Target, a nucleotide-binding universal stress protein of the UspA family from Actinomycetes: MATRVVVATDGSLESLEAARALPGLLDAAHVEEVLVVAVLSPTAAVPFRDEIGSAGRPSPGPDPTSPSYRQEAESAVAVVAAALEGWAARVRTQVRSGSAAAEIVEAAEEFRGDLIVLASGSKGLTKTVLLGSTALRVQHSAPCSVLVWRPTRT

Starting nanobody (VHH): QVQLAETGGGLVQPGGARTLSCAASESSVRDLLMGWYRQAPGKPRELVAEIFTSGVLRYGDSLKGRFTISRDNAANTVNLQMNNLAPEDTALYYCNAFEAGSGGVSQYWGQGTQVTVSS

Modelled complex:
Amino acid sequence: MATRVVVATDGSLESLEAARALPGLLDAAHVEEVLVVAVLSPTAAVPFRDEIGSAGRPSPGPDPTSPSYRQEAESAVAVVAAALEGWAARVRTQVRSGSAAAEIVEAAEEFRGDLIVLASGSKGLTKTVLLGSTALRVQHSAPCSVLVWRPTRT
Amino acid sequence: QVQLAETGGGLVQPGGARTLSCAASESSVRDLLMGWYRQAPGKPRELVAEIFTSGVLRYGDSLKGRFTISRDNAANTVNLQMNNLAPEDTALYYCNAFEAGSGGVSQYWGQGTQVTVSS
Repeated sequence: MATRVVVATDGSLESLEAARALPGLLDAAHVEEVLVVAVLSPTAAVPFRDEIGSAGRPSPGPDPTSPSYRQEAESAVAVVAAALEGWAARVRTQVRSGSAAAEIVEAAEEFRGDLIVLASGSKGLTKTVLLGSTALRVQHSAPCSVLVWRPTRT
Repeated sequence: QVQLAETGGGLVQPGGARTLSCAASESSVRDLLMGWYRQAPGKPRELVAEIFTSGVLRYGDSLKGRFTISRDNAANTVNLQMNNLAPEDTALYYCNAFEAGSGGVSQYWGQGTQVTVSS
């Protein structure tokens, strides 16, 4: 039985770490293909998070859908996809635009995904692990199983 | 720019032990995704161990139980304790780090330190 896996990234180290943890959680022989997805939010005032995947690109412009934000999202999916190369037989990337949870669910439906992998953030000194609103919304609407990667401690 | 400096390599007898240390500069090791890789002659570079920002550890498949990675925040190092070394562990060992910044995530490599296990 071959599994089709969607890995969502918001450009954070946590999302990269979630992807790098997959070889310890899943058997590569059972993974048919991985789709790495990032979502640009054109209505958000907050820029795309650029914690990963920005090999020397200029700072973001004011428009969330600007080429700079798209370039950062493209870099983020590329970095996550590279972490999965050699483990998964096929890895693809996709940058989507819209509401994060809705677009992740739609991507999983279009991809015929069996599993969606999301990262849960962690807070530094407070050690608070927060389920982002995106993770909660995806779990509510997902057409398949959802794995939320969490830091091991609070 | 994060810079990584490996120390602790050298010649060791079979069954011996060795600790490699990777000192980071310009950033705290607790804010980095760091790890050790190795490359033996004629082989691809492979993961030995890594430590996530959260403290989660991941080890290469063939290395269970013999190698331990740890972070020393006071010394600002990530260390690799290697036990029961065999000639098959002979390789150039590299430190690796990922750092999140305003321009995104950057990857850094050290120059490598040679570990040679004599027969």

The site centres on a helical stretch of the target bearing L13, L16, E17 and R20, with W149, P151 and T152 alongside. The nanobody's CDR1 and CDR3 cover the leucines, while CDR2 reaches from E17 to T152. From its framework, Y37 hydrogen-bonds to target R20 and E50 forms a salt bridge with it. Numbering is sequential along each chain and follows no antibody scheme.

All structures and outcomes here come from a structure prediction model, and real binding may differ. Each trial mutates the incumbent, the best nanobody so far.

## Trial 1: F52D

In CDR2, F52 rests against target E17, R20 and W149. With aspartate there, the nanobody is predicted to bind worse, and the starting design stays. The variant cannot be placed reliably, possibly because it loses the ring's packing and brings a negative charge next to E17.

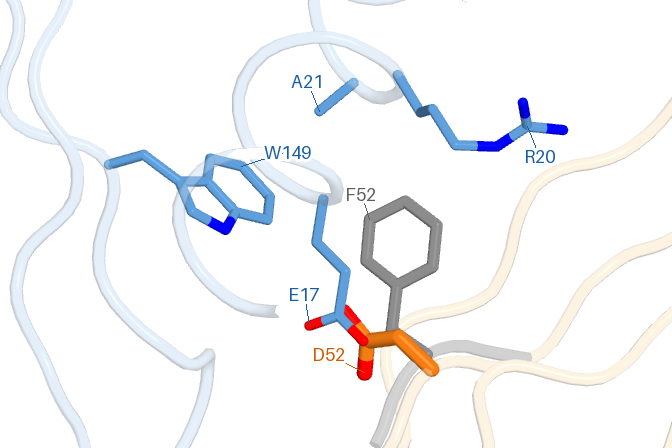
F52D overlaid on the earlier pose, with the old side chain gray, the new one orange and target E17, R20, A21 and W149 blue. The close-ups each come from a single predicted structure, whose polar contacts are dashed; a bond that most other predictions lack is treated as absent in the text.

## Trial 2: S102P

S102 in CDR3 has no lasting contact with the target. The proline variant is expected to be a far stronger binder and becomes the incumbent. P102 makes no steady contact either, so contacts do not explain the gain. Proline may stiffen the loop in a useful shape.

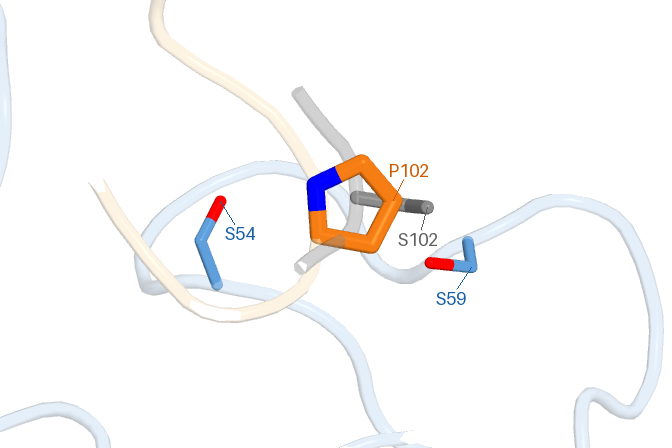
S102P with target S54 and S59, the old binder overlaid on the new pose.

## Trial 3: F52Q, V56Y, G101T and G103S

In CDR2, F52 now lies against target E17, R20, A21 and W149, and V56 grazes T152. In CDR3, G101 has no steady partner and G103 brushes target E72 and S75. The combination is predicted to bind better, and all four mutations carry forward.

Q52 packs against target E17 and hydrogen-bonds to its backbone and to W149, while Y56 leans on W149. T101 and S103 make no steady contact. Elsewhere, binder L33 gains packing with target L13 as A100 loses it, and binder F98 reaches R20. The CDR2 contacts are a plausible cause, but no mutation is tested alone here.

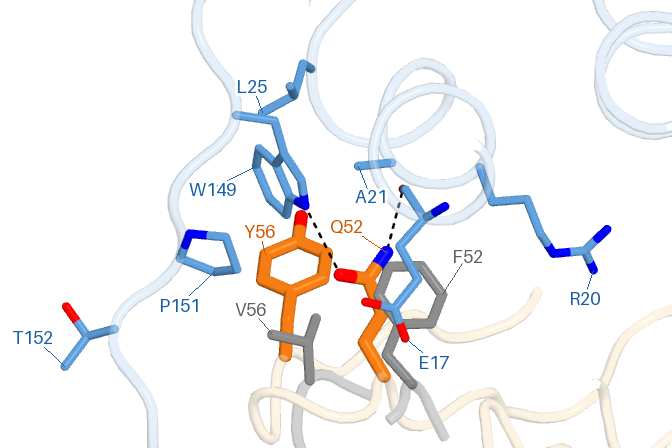
F52Q and V56Y among target E17, R20, A21, W149 and P151.

## Trial 4: A100G

A100 in CDR3 only skims target L13. Removing its methyl group gives what is expected to be a stronger binder, the new incumbent. G100 still skims L13, and binder Y56 gains packing against target P151. Glycine's backbone freedom may let the interface settle more comfortably.

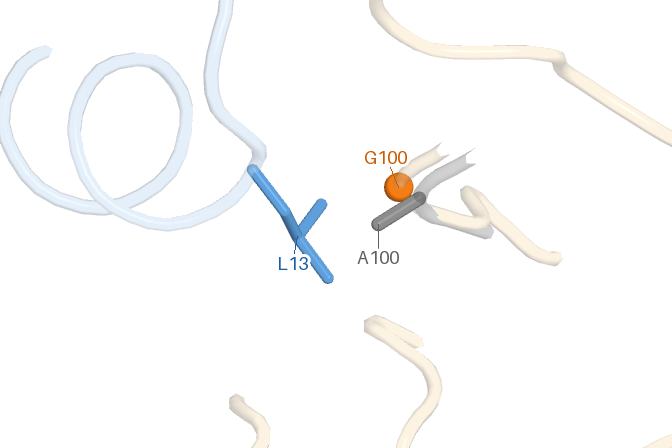
A100G beside target L13.

## Trial 5: G55Y

G55 in CDR2 lightly touches target T154. The tyrosine variant is predicted to bind far worse and is dropped. No dependable complex emerges. There may be too little room for a ring, or the turn may need backbone angles that favor glycine.

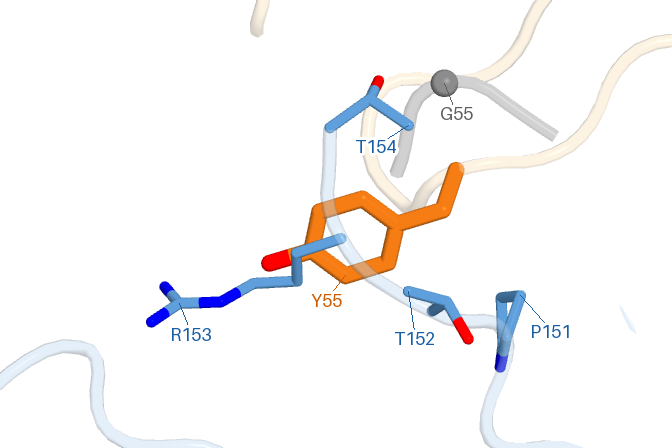
G55Y overlaid on the earlier pose, near target P151 through T154.

## Trial 6: T53H, R58E, F98Q and V105S

In CDR2, T53 hydrogen-bonds to target E17, and R58 to the backbone of R20 despite their like charges. In CDR3, F98 sits against target L16 and R20, and V105 against L13. A far weaker binder is expected from this set, so the incumbent holds.

The variant's placement is uncertain. Glutamate at 58 might seem to suit R20, but polar and hydrophobic contacts are disturbed together, and its own effect cannot be separated.

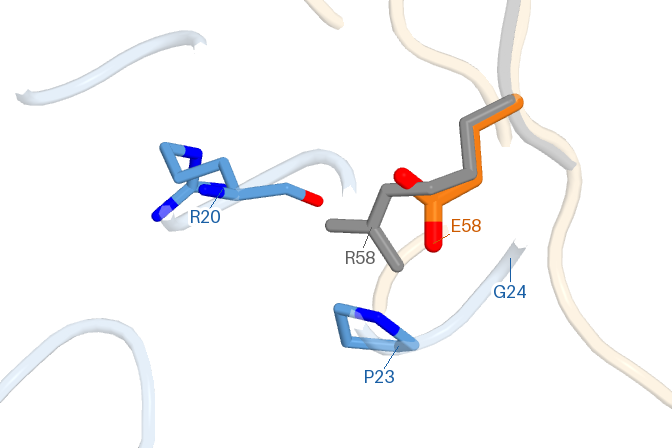
R58E overlaid on the earlier pose, with target R20, P23 and G24.

## Trial 7: S106V

S106 in CDR3 does not steadily touch the target. Valine is predicted to bind about equally well and is not adopted. It also finds no partner, which probably explains the indifference, although the backbone of binder G55 gains a hydrogen bond to target T154.

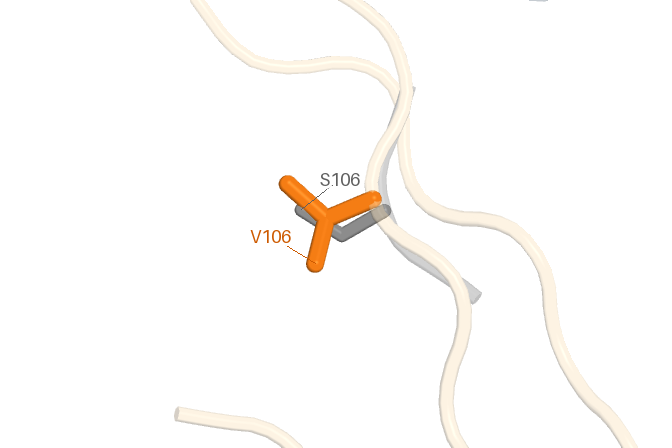
S106V, with no target residue near enough to draw.

## Trial 8: T53I

T53 packs against target E17 and hydrogen-bonds to it through both backbone and side chain. With isoleucine, the design is predicted to bind far worse, and threonine stays. The model finds no trustworthy arrangement. Isoleucine keeps the branched shape but lacks the hydroxyl, suggesting that E17 needs a polar partner here.

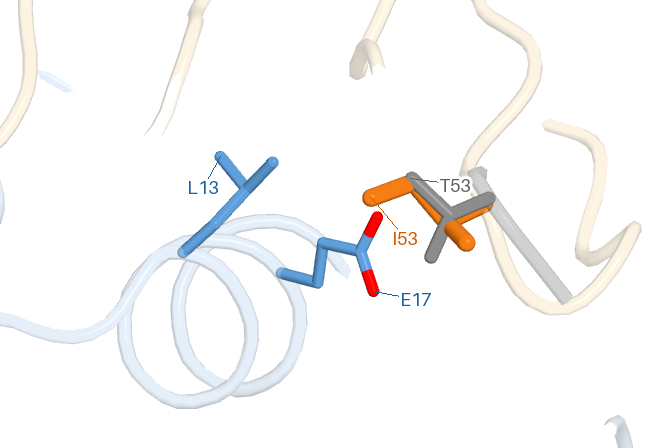
T53I beside target L13 and E17.

## Trial 9: M34V

M34 in CDR1 has no regular contact with the target. Predicted binding is essentially unchanged with valine, and the incumbent remains. V34 makes no steady contact either, though binder S103 now rests on target E72. Position 34 usually faces a nanobody's core, which may explain the neutral result.

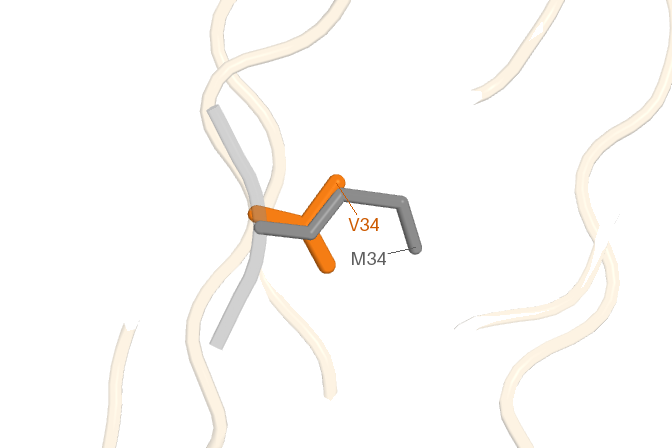
M34V, with no target residue within drawing range.

## Trial 10: Q52G, G55A, Y56G and R58W

All four positions lie in CDR2. Q52 bonds to target E17 and W149, G55 grazes T154, Y56 covers A21, W149 and P151, and R58 bonds to the R20 backbone. The variant is expected to be a much weaker binder and is discarded.

It has no reliable binding position. Removing both side chains that meet W149 is a likely contributor, but the other mutations could matter too.

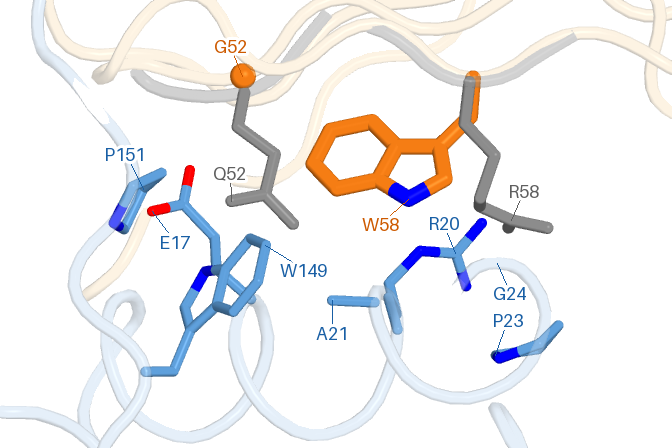
R58W and Q52G overlaid on the earlier pose, around target E17, R20, G24 and W149.

## Trial 11: S103I

S103 in CDR3 just reaches target E72. Isoleucine leaves predicted binding about the same, so serine is kept. I103 packs against E72, and binder E50 adds packing with target R20. Hydrophobic contact with a charged residue at the edge of the site may simply be worth little.

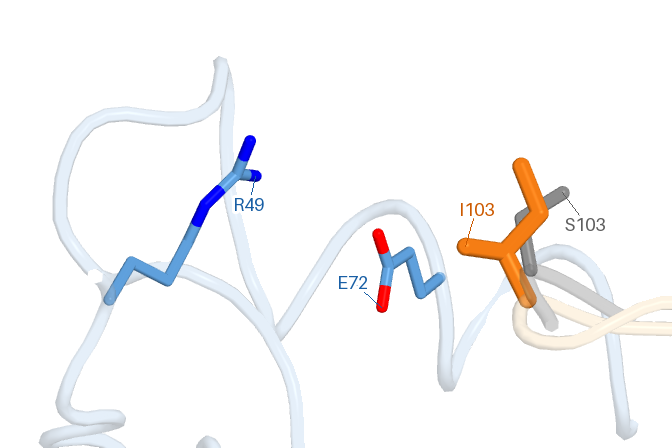
S103I with target R49 and E72.

## Trial 12: Y56L

Y56 lies across target A21, W149 and P151. Leucine is predicted to bind worse and is not kept. L56 only brushes A21 and W149, and binder Q52 loses its hydrogen bond to W149. The broad aromatic ring seems both to cover this patch and to support the neighboring glutamine's contact.

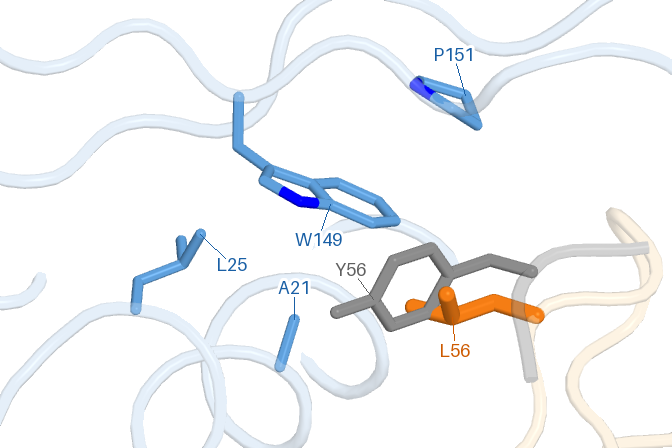
Y56L facing target A21, L25, W149 and P151.

## Trial 13: L33Y

In CDR1, L33 nestles among target L13, L16 and E17. Tyrosine is expected to make a far weaker binder, leaving the incumbent in place. The complex is no longer modelled with confidence, probably because the larger, more polar side chain crowds a space that fits leucine.

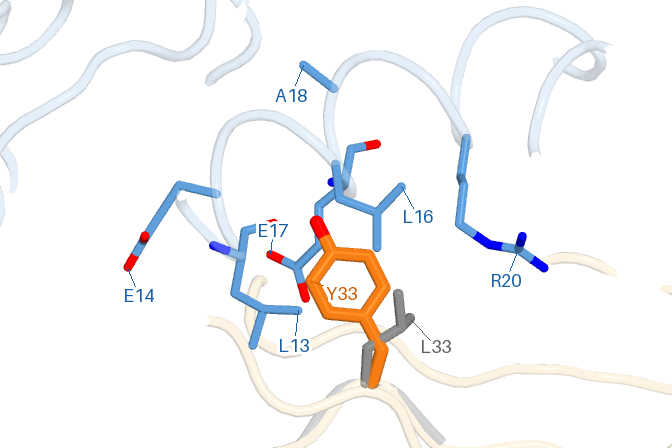
L33Y overlaid on the earlier pose, by target L13, L16, E17 and R20.

## Trial 14: G55K

Lysine replaces G55, the CDR2 residue that grazes target T154. This variant is predicted to bind far worse, and glycine stays. Its placement is unresolved. Since lysine and tyrosine fare alike despite different chemistry, limited space or backbone geometry is a likelier cause than charge alone.

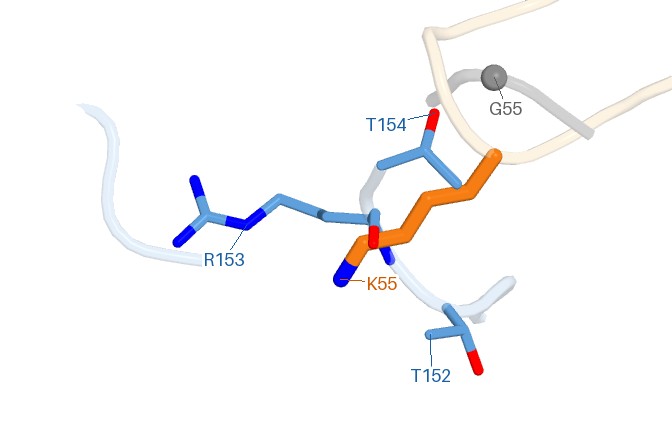
G55K overlaid on the earlier pose, near target T152, R153 and T154.

## Trial 15: V105L

V105 in CDR3 sits against target L13. The leucine variant is expected to be a weaker binder and is set aside. L105 spreads over target G11, S12, L13 and L16, and binder F98 reaches target V79, but binder Q52 loses its packing with W149. The longer side chain may shift the nanobody at CDR2's expense.

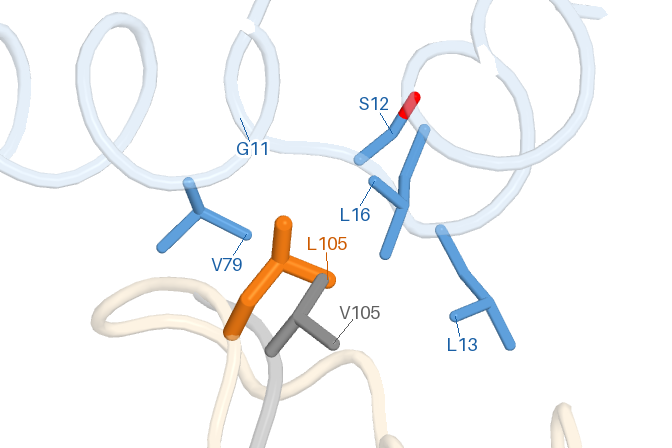
V105L with target G11, S12, L13, L16 and V79.

## Trial 16: T53N, S54T, R58K and S103Q

T53 bonds to target E17, while S54 rests on P151 and makes backbone hydrogen bonds with T154. R58 bonds to the target's R20 backbone, and S103 brushes E72. Together the mutations are predicted to bind far worse, and none is retained.

No credible complex results. Although the substitutions are fairly conservative, CDR2's hydrogen bonds may depend on exact side-chain length and shape. The responsible mutation cannot be identified.

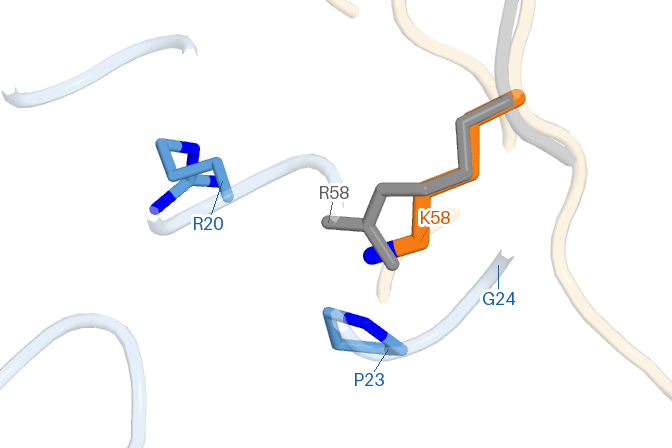
R58K overlaid on the earlier pose, with target R20, P23 and G24.

## Trial 17: S54E, G100Y, P102Y and S103Q

S54 meets target P151 and T154. In CDR3, G100 skims target L13, P102 has no steady partner, and S103 grazes E72. The result is expected to be a far weaker binder, so the incumbent stands.

The model cannot position it reliably. Added charge in CDR2, added bulk in CDR3 and loss of the proline are all possible causes.

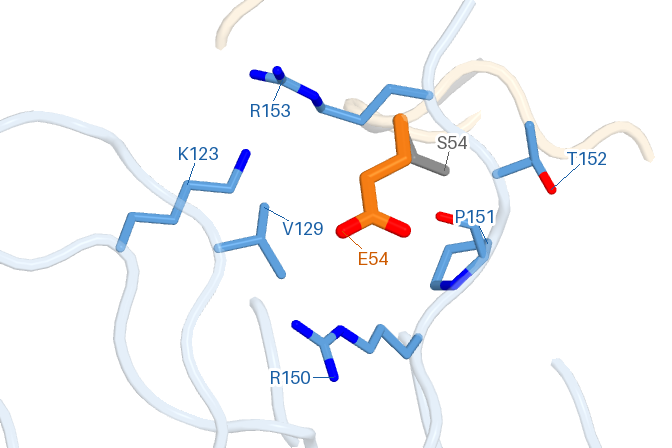
S54E overlaid on the earlier pose, near target K123, V129 and R150 through R153.

## The final design

The best design is the one from trial 4, carrying F52Q, V56Y, A100G, G101T, S102P and G103S. It is predicted to bind far better than the start, with a confidently modelled interface.

Final nanobody: QVQLAETGGGLVQPGGARTLSCAASESSVRDLLMGWYRQAPGKPRELVAEIQTSGYLRYGDSLKGRFTISRDNAANTVNLQMNNLAPEDTALYYCNAFEGTPSGVSQYWGQGTQVTVSS

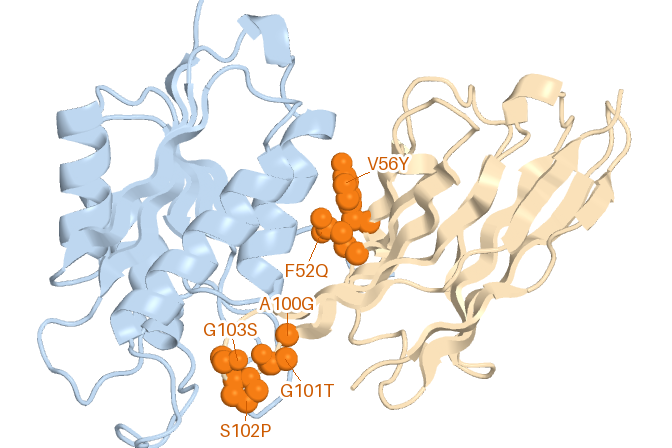
The whole final complex, with the target pale blue, the binder pale orange and side chains that differ from the start as orange spheres.

## What this target wants

The predictions favor a closely fitted CDR2. Binder Q52 bridges target E17 and W149, T53 offers E17 a hydroxyl, and S54 holds T154 through its backbone. Glycine suits position 55, and an aromatic ring at 56 covers target A21, W149 and P151.

Target R20 is met by binder Y37, E50, R58 and F98, although none of these is tested alone. Target L13 and L16 suit modest hydrophobic side chains, as in binder L33 and V105. In CDR3, G100 and P102 are favored despite little direct contact, while the single mutations at 34, 103 and 106 make little difference.

The predictions argue against aspartate at 52, a nonpolar replacement at 53, large side chains at 55, leucine in place of the ring at 56, and extra bulk at 33 or 105.